The target is a DUF3426 domain-containing protein from unclassified Candidatus Omnitrophota, possibly one domain of it.

Target sequence: MDFESFPDIENFQKLPHQVLIKGGVPSYESGKGAELRGIVINNIGNQIGQLRVHLVLFDENRIPVFSTSAVPEPSVLPQGGIGAFMFELKDYPKAIEDHYLYTSWRFQDE

Starting nanobody, numbered sequentially along the chain: QVQLQESGGGLVQPGGSLRLSCAASGRDFSTYDMGWFRQAPGKGREFVASIGAVYGSTDYTDSVKGRFTISRDNAKNTMYLQMNNLKPEDTATYYCARWKLFDSSGKFRLDAHWGQGTQVTVSS

Computed backbone of the complex, before any changes:
């Protein structure tokens, strides 16, 4: 099988993820910040690394008002592995109405 | 030391039912979230279902919603997966897992454990 039969590395990393996020129900209050925690699951056939969970927060007009990221623990996940993440954003001054979570990662040799 | 022991797997015809059990040794069973994962031949391990420690809140992968039910009995230190209307694509090794996000000192740290797996085969 040659490499022209597969997406390039950049496009492969942008495909719909089989790195699942579970939990992450936010608690947020205007002027006091946001807390969100959960797990990521490597639902892919290979080990992954350079794993980050990204958080975007939105106001009532669906305008993104803040973004950040966290490295799960552990940050290298074998097939079927679980990592924990937590966001604790204190003293955030803007009203927060919604959030979005996503992951970035790369395959990593075992 | 903590052990998770799955049981209840077997061979069943399409449309049949099985109930998996995951027995945990040790104390503090009620403080762990728990779940079931599965791995079919030639595929990666995938999430199936989870149940929360505090309210028993459940979550399921789409392909099993309406057919599988996860539950737990904290008095017996046991989690269950009731699998109804089984299909050939449900054939896999099923693993139980448990995890919590804070250690006994209150520090953020993943504390996760896995069972050895039990085989479920759905074949006519």
């Amino acid at each position: 099988m040659d490499f022209e039969s597969f997406p390039d590395i950049e496009n492969f990393q942008k495909l719909p993820h089989q790195v699942l996020i579970k939990g992450g129900v936010p608690s947020y209050e205007s002027g006091k910040g946001a807390e969100l925690r959960g797990i990521v699951i490597n639902n892919i056939g290979n080990q992954i690394g350079q794993l980050r969970v990204h958080l975007v927060l939105f106001d009532e007009n669906r305008i993104p008002v803040f973004s950040t990221s966290a490295v799960p623990e552990p940050s290298v996940l074998p097939q079927g592995g679980i990592g924990a993440f937590m966001f604790e954003l204190k003293d955030y001054p803007k009203a927060i109405e919604d959030h979005y979570l996503y992951t970035s990662w790369r395959f990593q040799d075992e | 030391q903590v052990q998770l022991q799955e049981s209840g797997g077997g061979l069943v015809q399409p449309g049949g039912s099985l109930r998996l059990s995951c027995a945990a040794s040790g104390r503090d069973f009620s403080t762990y979230d728990m779940g079931w994962f599965r791995q079919a031949p030639g595929k990666g391990r995938e999430f199936v279902a989870s149940i929360g420690a505090v309210y028993g809140s459940t979550d399921y992968t789409d392909s099993v919603k309406g057919r599988f039910t996860i539950s737990r009995d904290n008095a017996k230190n046991t989690m269950y997966l009731q699998m109804n209307n089984l299909k050939p694509e449900d054939t896999a090794t099923y693993y139980c897992a448990r995890w919590k996000l804070f250690d006994s000192s209150g520090k953020f740290r993943l504390d996760a454990h896995w069972g050895q797996g039990t085989q479920v085969t759905v074949s006519s």

All structures and changes in binding here are computational predictions, unconfirmed by measurement.

The first variant makes L101M and F108I in CDR3, which the calculations indicate disfavor complex formation relative to the starting design, our initial reference. There, Leu101 lies against the target's Arg37, Gly38 and Ala84, while Phe108 covers its strand from Ala84 to Met86. Both replacements are hydrophobic, yet the variant cannot be placed reliably, so contacts offer no explanation.

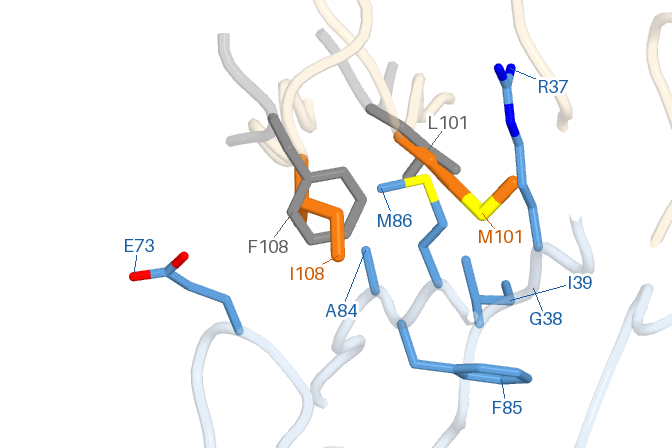
L101M and F108I near target Arg37 and Ala84 to Met86, with old side chains gray, new ones orange and target residues blue. These views use one predicted model apiece and draw its polar contacts as dashes; the text counts only contacts that most of the models share.

In the L101F, F108V variant, predicted recognition of the target is poorer. No dependable pose emerges. A ring at 101 may crowd the target backbone at Gly38, or valine at 108 may cover too little of the strand.

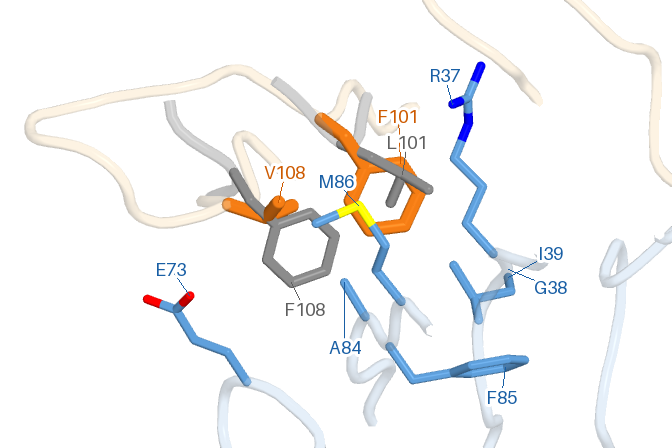
L101F and F108V laid onto the reference pose, near target Gly38 and Phe85.

For W99V with L110Q, the computed effect on binding is unfavorable. In the reference, these CDR3 residues share the target's Ile82, with Trp99 also reaching Ile39 and Leu110 reaching Gly83 and Ala84. The variant's placement is uncertain, but shrinking one side chain and making the other polar plausibly leaves this greasy patch poorly covered.

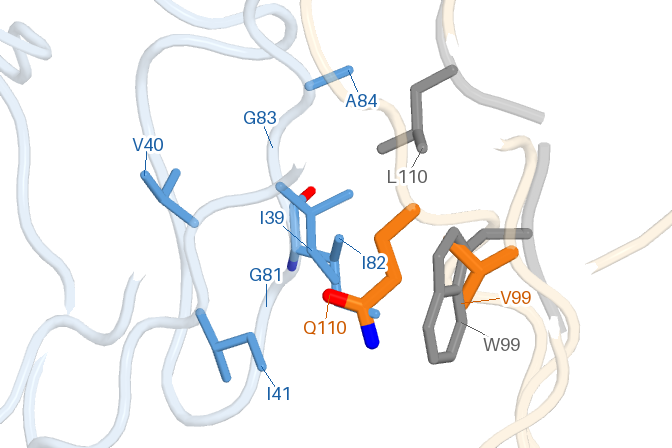
W99V and L110Q laid onto the reference pose, near target Ile39 and Ile82.

The calculations indicate that D103V with F108I strongly favors complex formation. Asp103 in CDR3 has no consistent partner, whereas Val103 rests against the target's Met86. Ile108 keeps the contacts with Ala84, Phe85 and Met86 and adds Arg37, which the binder's Phe102 now only grazes. Trading a carboxylate for a hydrophobe beside a methionine probably helps, though neither edit is tested alone. Both carry forward into the new reference.

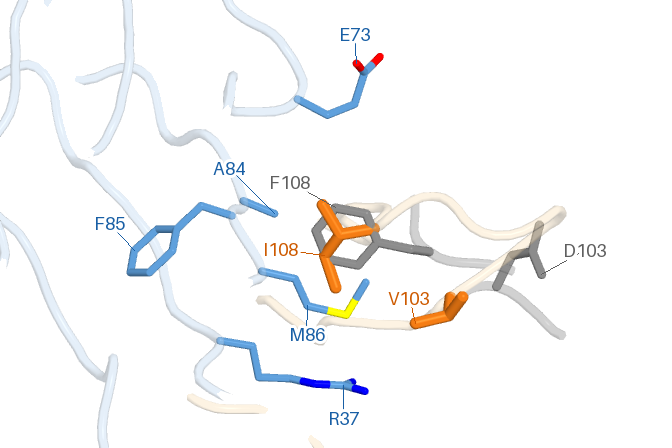
D103V and F108I near target Arg37 and Met86.

With V103P and I108P, predicted recognition is much poorer. Pro103 lets go of the target's Met86, and Pro108 stays on Ala84 to Met86 but loses Arg37. The newly gained contacts thus disappear, and the prolines may also constrain the loop awkwardly.

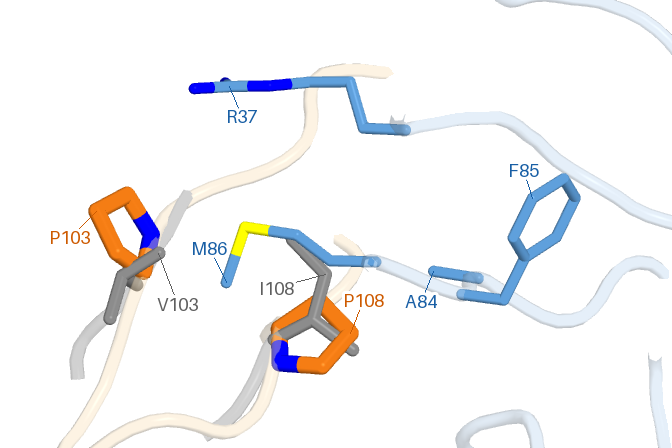
V103P and I108P near target Arg37 and Met86.

For L101F with F102M, the computed effect is strongly unfavorable. Leu101 in the reference fits against the target's Arg37, Gly38, Ile39 and Ala84, while Phe102 is peripheral. The variant has no trustworthy pose. Both variants with Phe101 fare worse, consistent with limited room there, although each includes another edit.

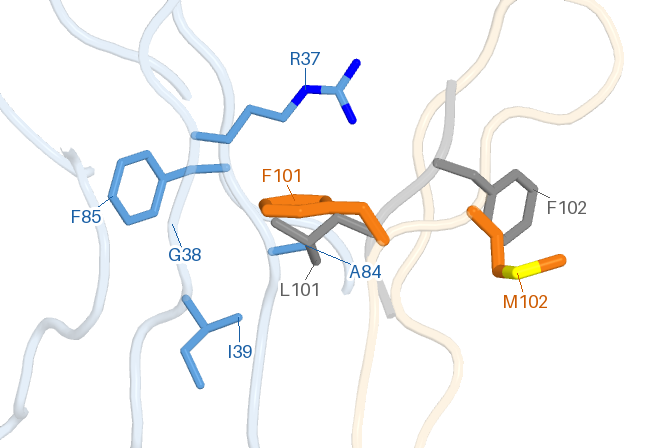
L101F and F102M near target Arg37 to Ile39.

The calculations indicate that F102M with I108K strongly disfavors the complex. Met102 finds no stable partner. Lys108 leaves the Ala84 to Met86 patch to meet the target's Glu73 and hydrogen-bond to the backbone of Val71. The binder's Leu101 also loses Gly38, and its framework Trp114 loses Ile82. The new polar contact apparently cannot repay the lost packing.

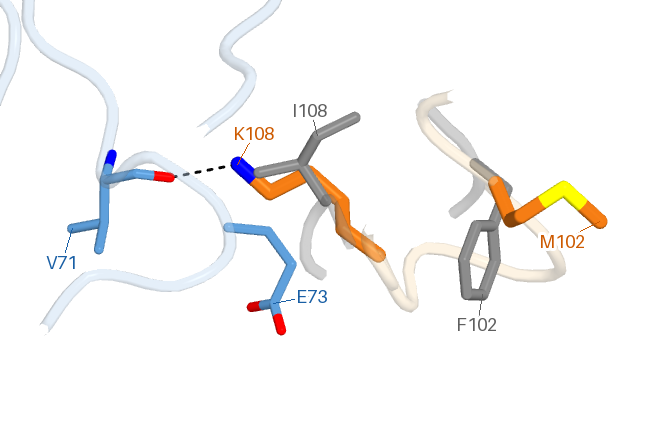
F102M and I108K near target Val71 and Glu73, with the old binder laid onto the new pose.

In the D59Y, R109L variant, predicted recognition is far poorer. Asp59 in CDR2 forms a salt bridge with the target's Lys22, which tyrosine cannot reproduce, whereas Arg109 in CDR3 merely brushes Ala84. The lost charge pair is the more obvious suspect, but the variant's pose is too uncertain to confirm this.

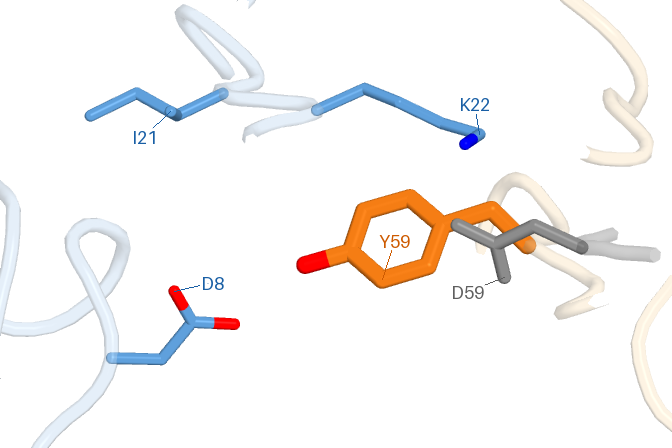
D59Y near target Asp8, Ile21 and Lys22.

For I108L with L110K, the computed effect is markedly unfavorable, and no reliable complex forms in the model. Leucine changes the branching at 108, while lysine brings a charge to where Leu110 meets the target's Ile82 and Ala84. Burying that charge would likely be costly.

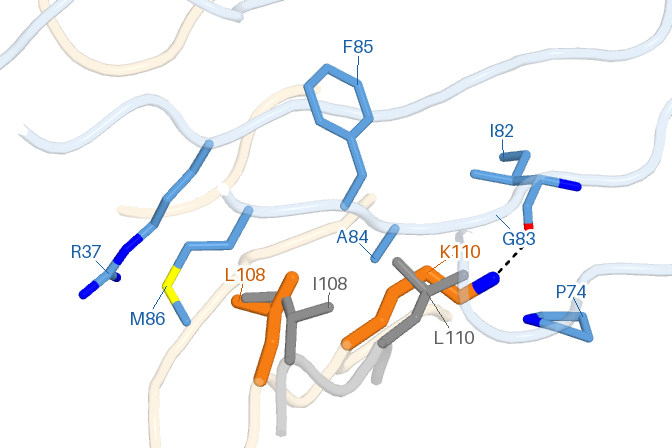
I108L and L110K near target Ile82 to Met86.

The calculations indicate that S50E with L101M favors complex formation. Ser50 in CDR2 has no lasting contact, but the longer Glu50 reaches the target's Lys22. It is modelled as packing rather than a salt bridge, though an acid near lysine should be welcome. Met101 keeps leucine's partners, Arg37, Gly38, Ile39 and Ala84, perhaps fitting them more flexibly. The credit cannot be divided, and both edits join the reference.

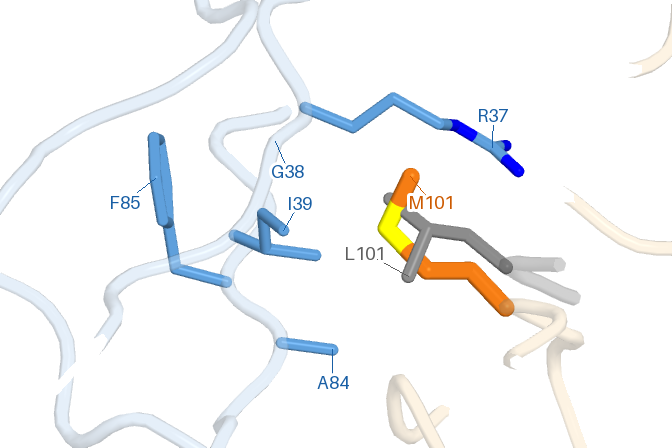
L101M near target Arg37 to Ile39 and Ala84.

With M101L and I108F, predicted recognition is much poorer. These edits restore the starting residues against the target's Arg37 to Ile39 and Ala84 to Met86, and the pose becomes uncertain. The very first variant showed the opposite preference for Met101 and Ile108, so their value seems to depend on Val103, Glu50 or both.

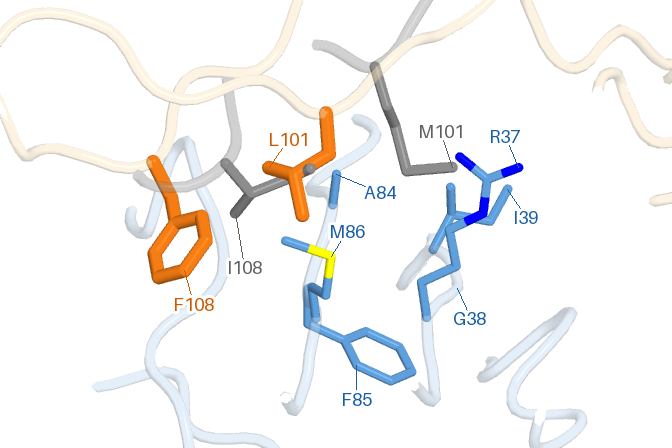
M101L and I108F near target Gly38 and Phe85.

For M101T with L110P, the computed effect is strongly unfavorable. The nanobody docks differently, with Thr101 just brushing the target's Pro16 and Pro110 lying against the target's Tyr100. Shortening both side chains probably removes too much of the hydrophobic surface that holds CDR3 around Ala84.

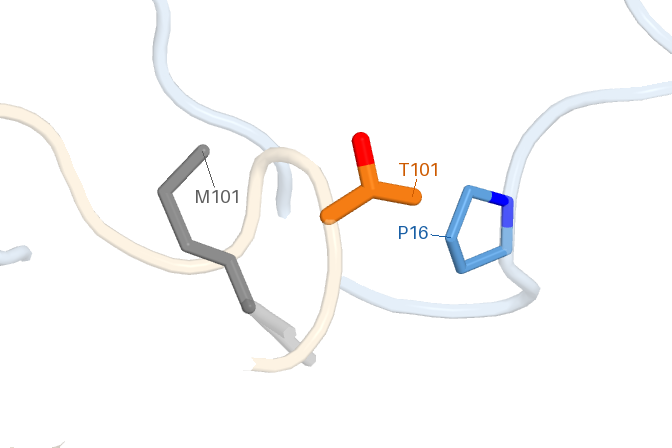
M101T near target Pro16, with the old binder laid onto the new pose.

The calculations indicate that D59A with V103F strongly disfavors the complex. Alanine cannot maintain the salt bridge to the target's Lys22, and phenylalanine may be too bulky for valine's place on Met86. Without a credible pose, either could be responsible.

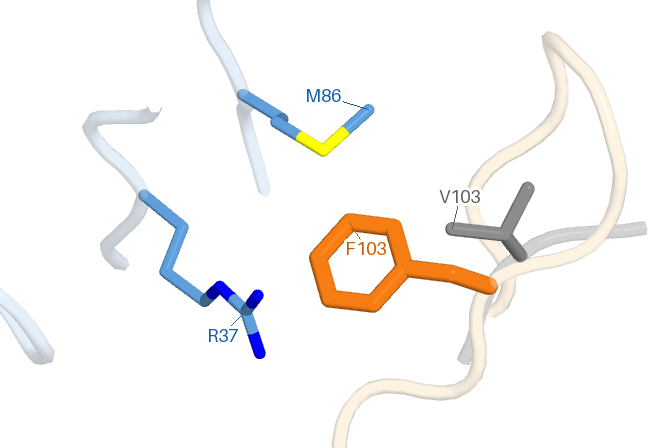
V103F near target Arg37 and Met86.

In the I108R, R109Y variant, predicted recognition is far poorer, and the placement is unresolved. Arg109 only skims the target's Glu73 and Ala84, but Ile108 covers Ala84 to Met86. As with lysine, a charged side chain at 108 seems ill suited to that nonpolar surface.

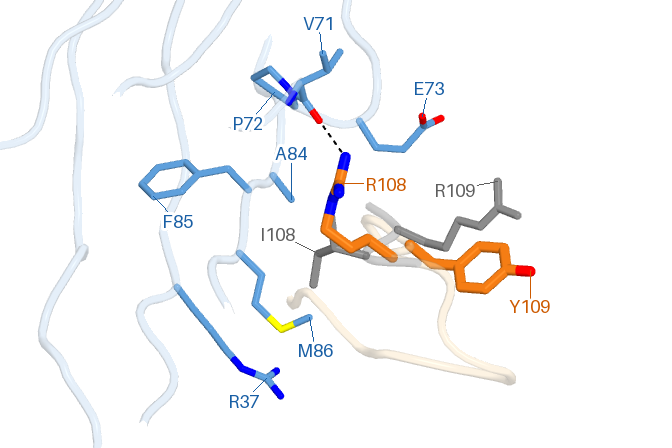
I108R and R109Y near target Glu73 and Ala84 to Met86.

For R109G with L110M, the computed effect is again strongly unfavorable, with no dependable pose. Glycine may loosen the loop and removes a positive charge near the target's Glu73. Methionine stays hydrophobic but may fit Ile82 to Ala84 less snugly than leucine.

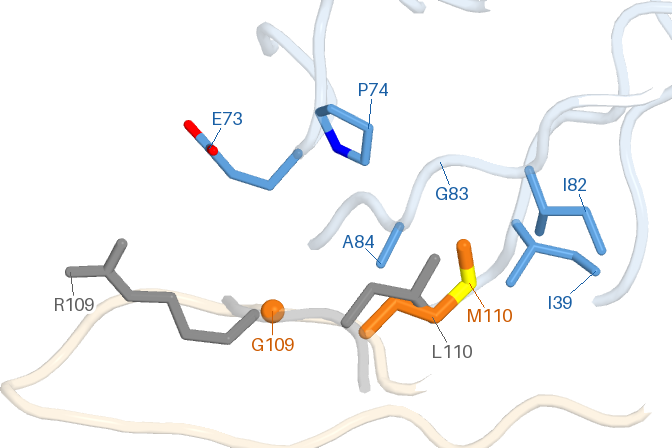
R109G and L110M near target Glu73 and Ile82 to Ala84.

The calculations indicate that D59N with I108L greatly disfavors the complex. These look conservative, yet the model cannot settle on a pose. Asparagine keeps aspartate's size without the charge that pairs with the target's Lys22, and leucine may present the wrong shape to Ala84 through Met86.

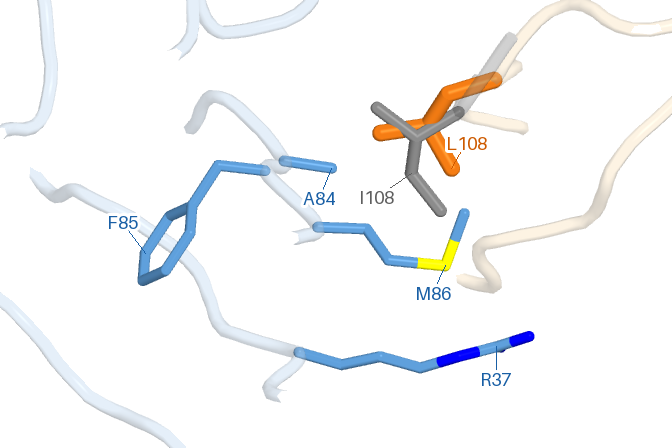
I108L near target Ala84, Phe85 and Met86.

With R109L and L110M, predicted recognition is much poorer and the pose again uncertain. Putting leucine instead of glycine at 109 does not rescue the Met110 variant, so loop flexibility alone is an unlikely explanation. Losing the arginine near the target's Glu73, or the leucine on Ile82 to Ala84, may matter more.

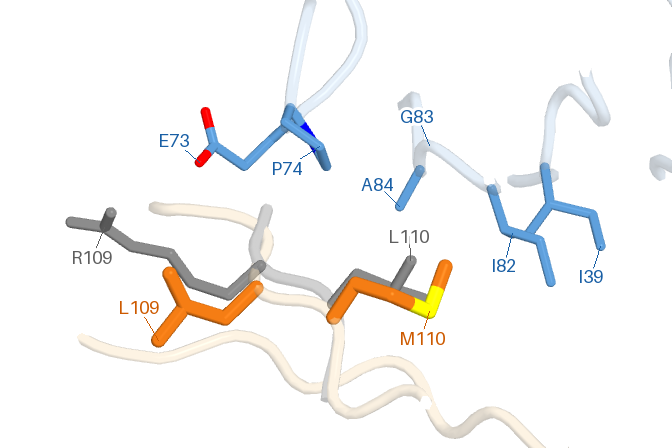
R109L and L110M near target Glu73 and Ile82 to Ala84.

For D59Y with L110Y, the computed effect is strongly unfavorable. No reliable pose is found, but the edits remove the acid paired with the target's Lys22 and put a large ring where leucine lies close to Gly83, possibly crowding the strand.

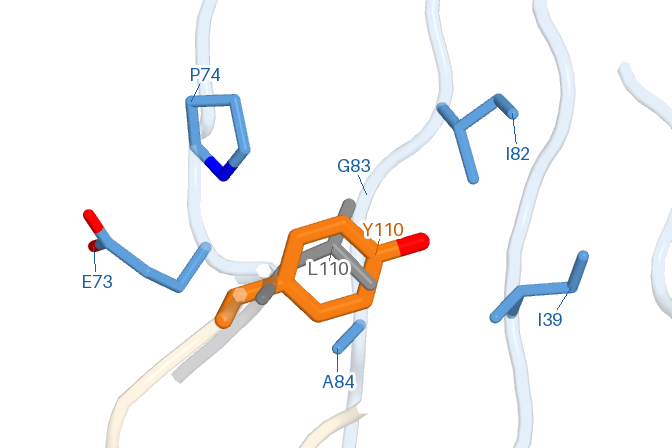
L110Y laid onto the reference pose, near target Ile82, Gly83 and Ala84.

The best design overall carries S50E, L101M, D103V and F108I. It is predicted to bind far better than the start, with moderate confidence in the modelled interface.

Final sequence: QVQLQESGGGLVQPGGSLRLSCAASGRDFSTYDMGWFRQAPGKGREFVAEIGAVYGSTDYTDSVKGRFTISRDNAKNTMYLQMNNLKPEDTATYYCARWKMFVSSGKIRLDAHWGQGTQVTVSS

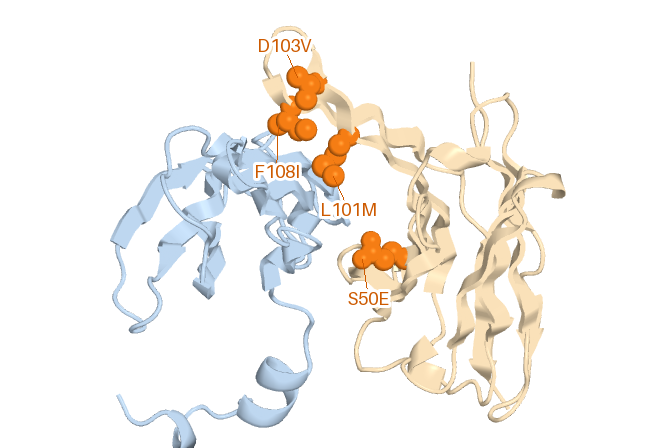
The final complex, with the target pale blue, the binder pale orange and side chains that differ from the start as orange spheres.

What the predictions favor against this target is close hydrophobic coverage of its strands at Arg37 to Ile41 and Ile82 to Met86. In CDR3, that means Trp99 on Ile39 and Ile82, flexible Met101 over Gly38, compact Val103 on Met86, branched Ile108 along Ala84 to Met86, and Leu110 along Ile82 to Ala84. Met101 and Ile108 are favored together only in the design that also has Val103 and Glu50.

In CDR2, the predictions favor acids near the target's Lys22, with Asp59 making the salt bridge and Glu50 alongside. The unedited framework supplies the rest: Phe37, Arg45 and Trp114 cover the area around the target's Ile41, Gly80 and Ile82, while Phe47 meets Leu20, Lys22 and Ile41 and makes a backbone hydrogen bond with Asn43.

The predictions argue against charge or proline at binder positions 108 and 110, rings at 101, 103 and 110, neutralizing Asp59, and replacing Arg109 despite its slight contacts. Since every variant pairs two edits, these preferences are inferred from combinations.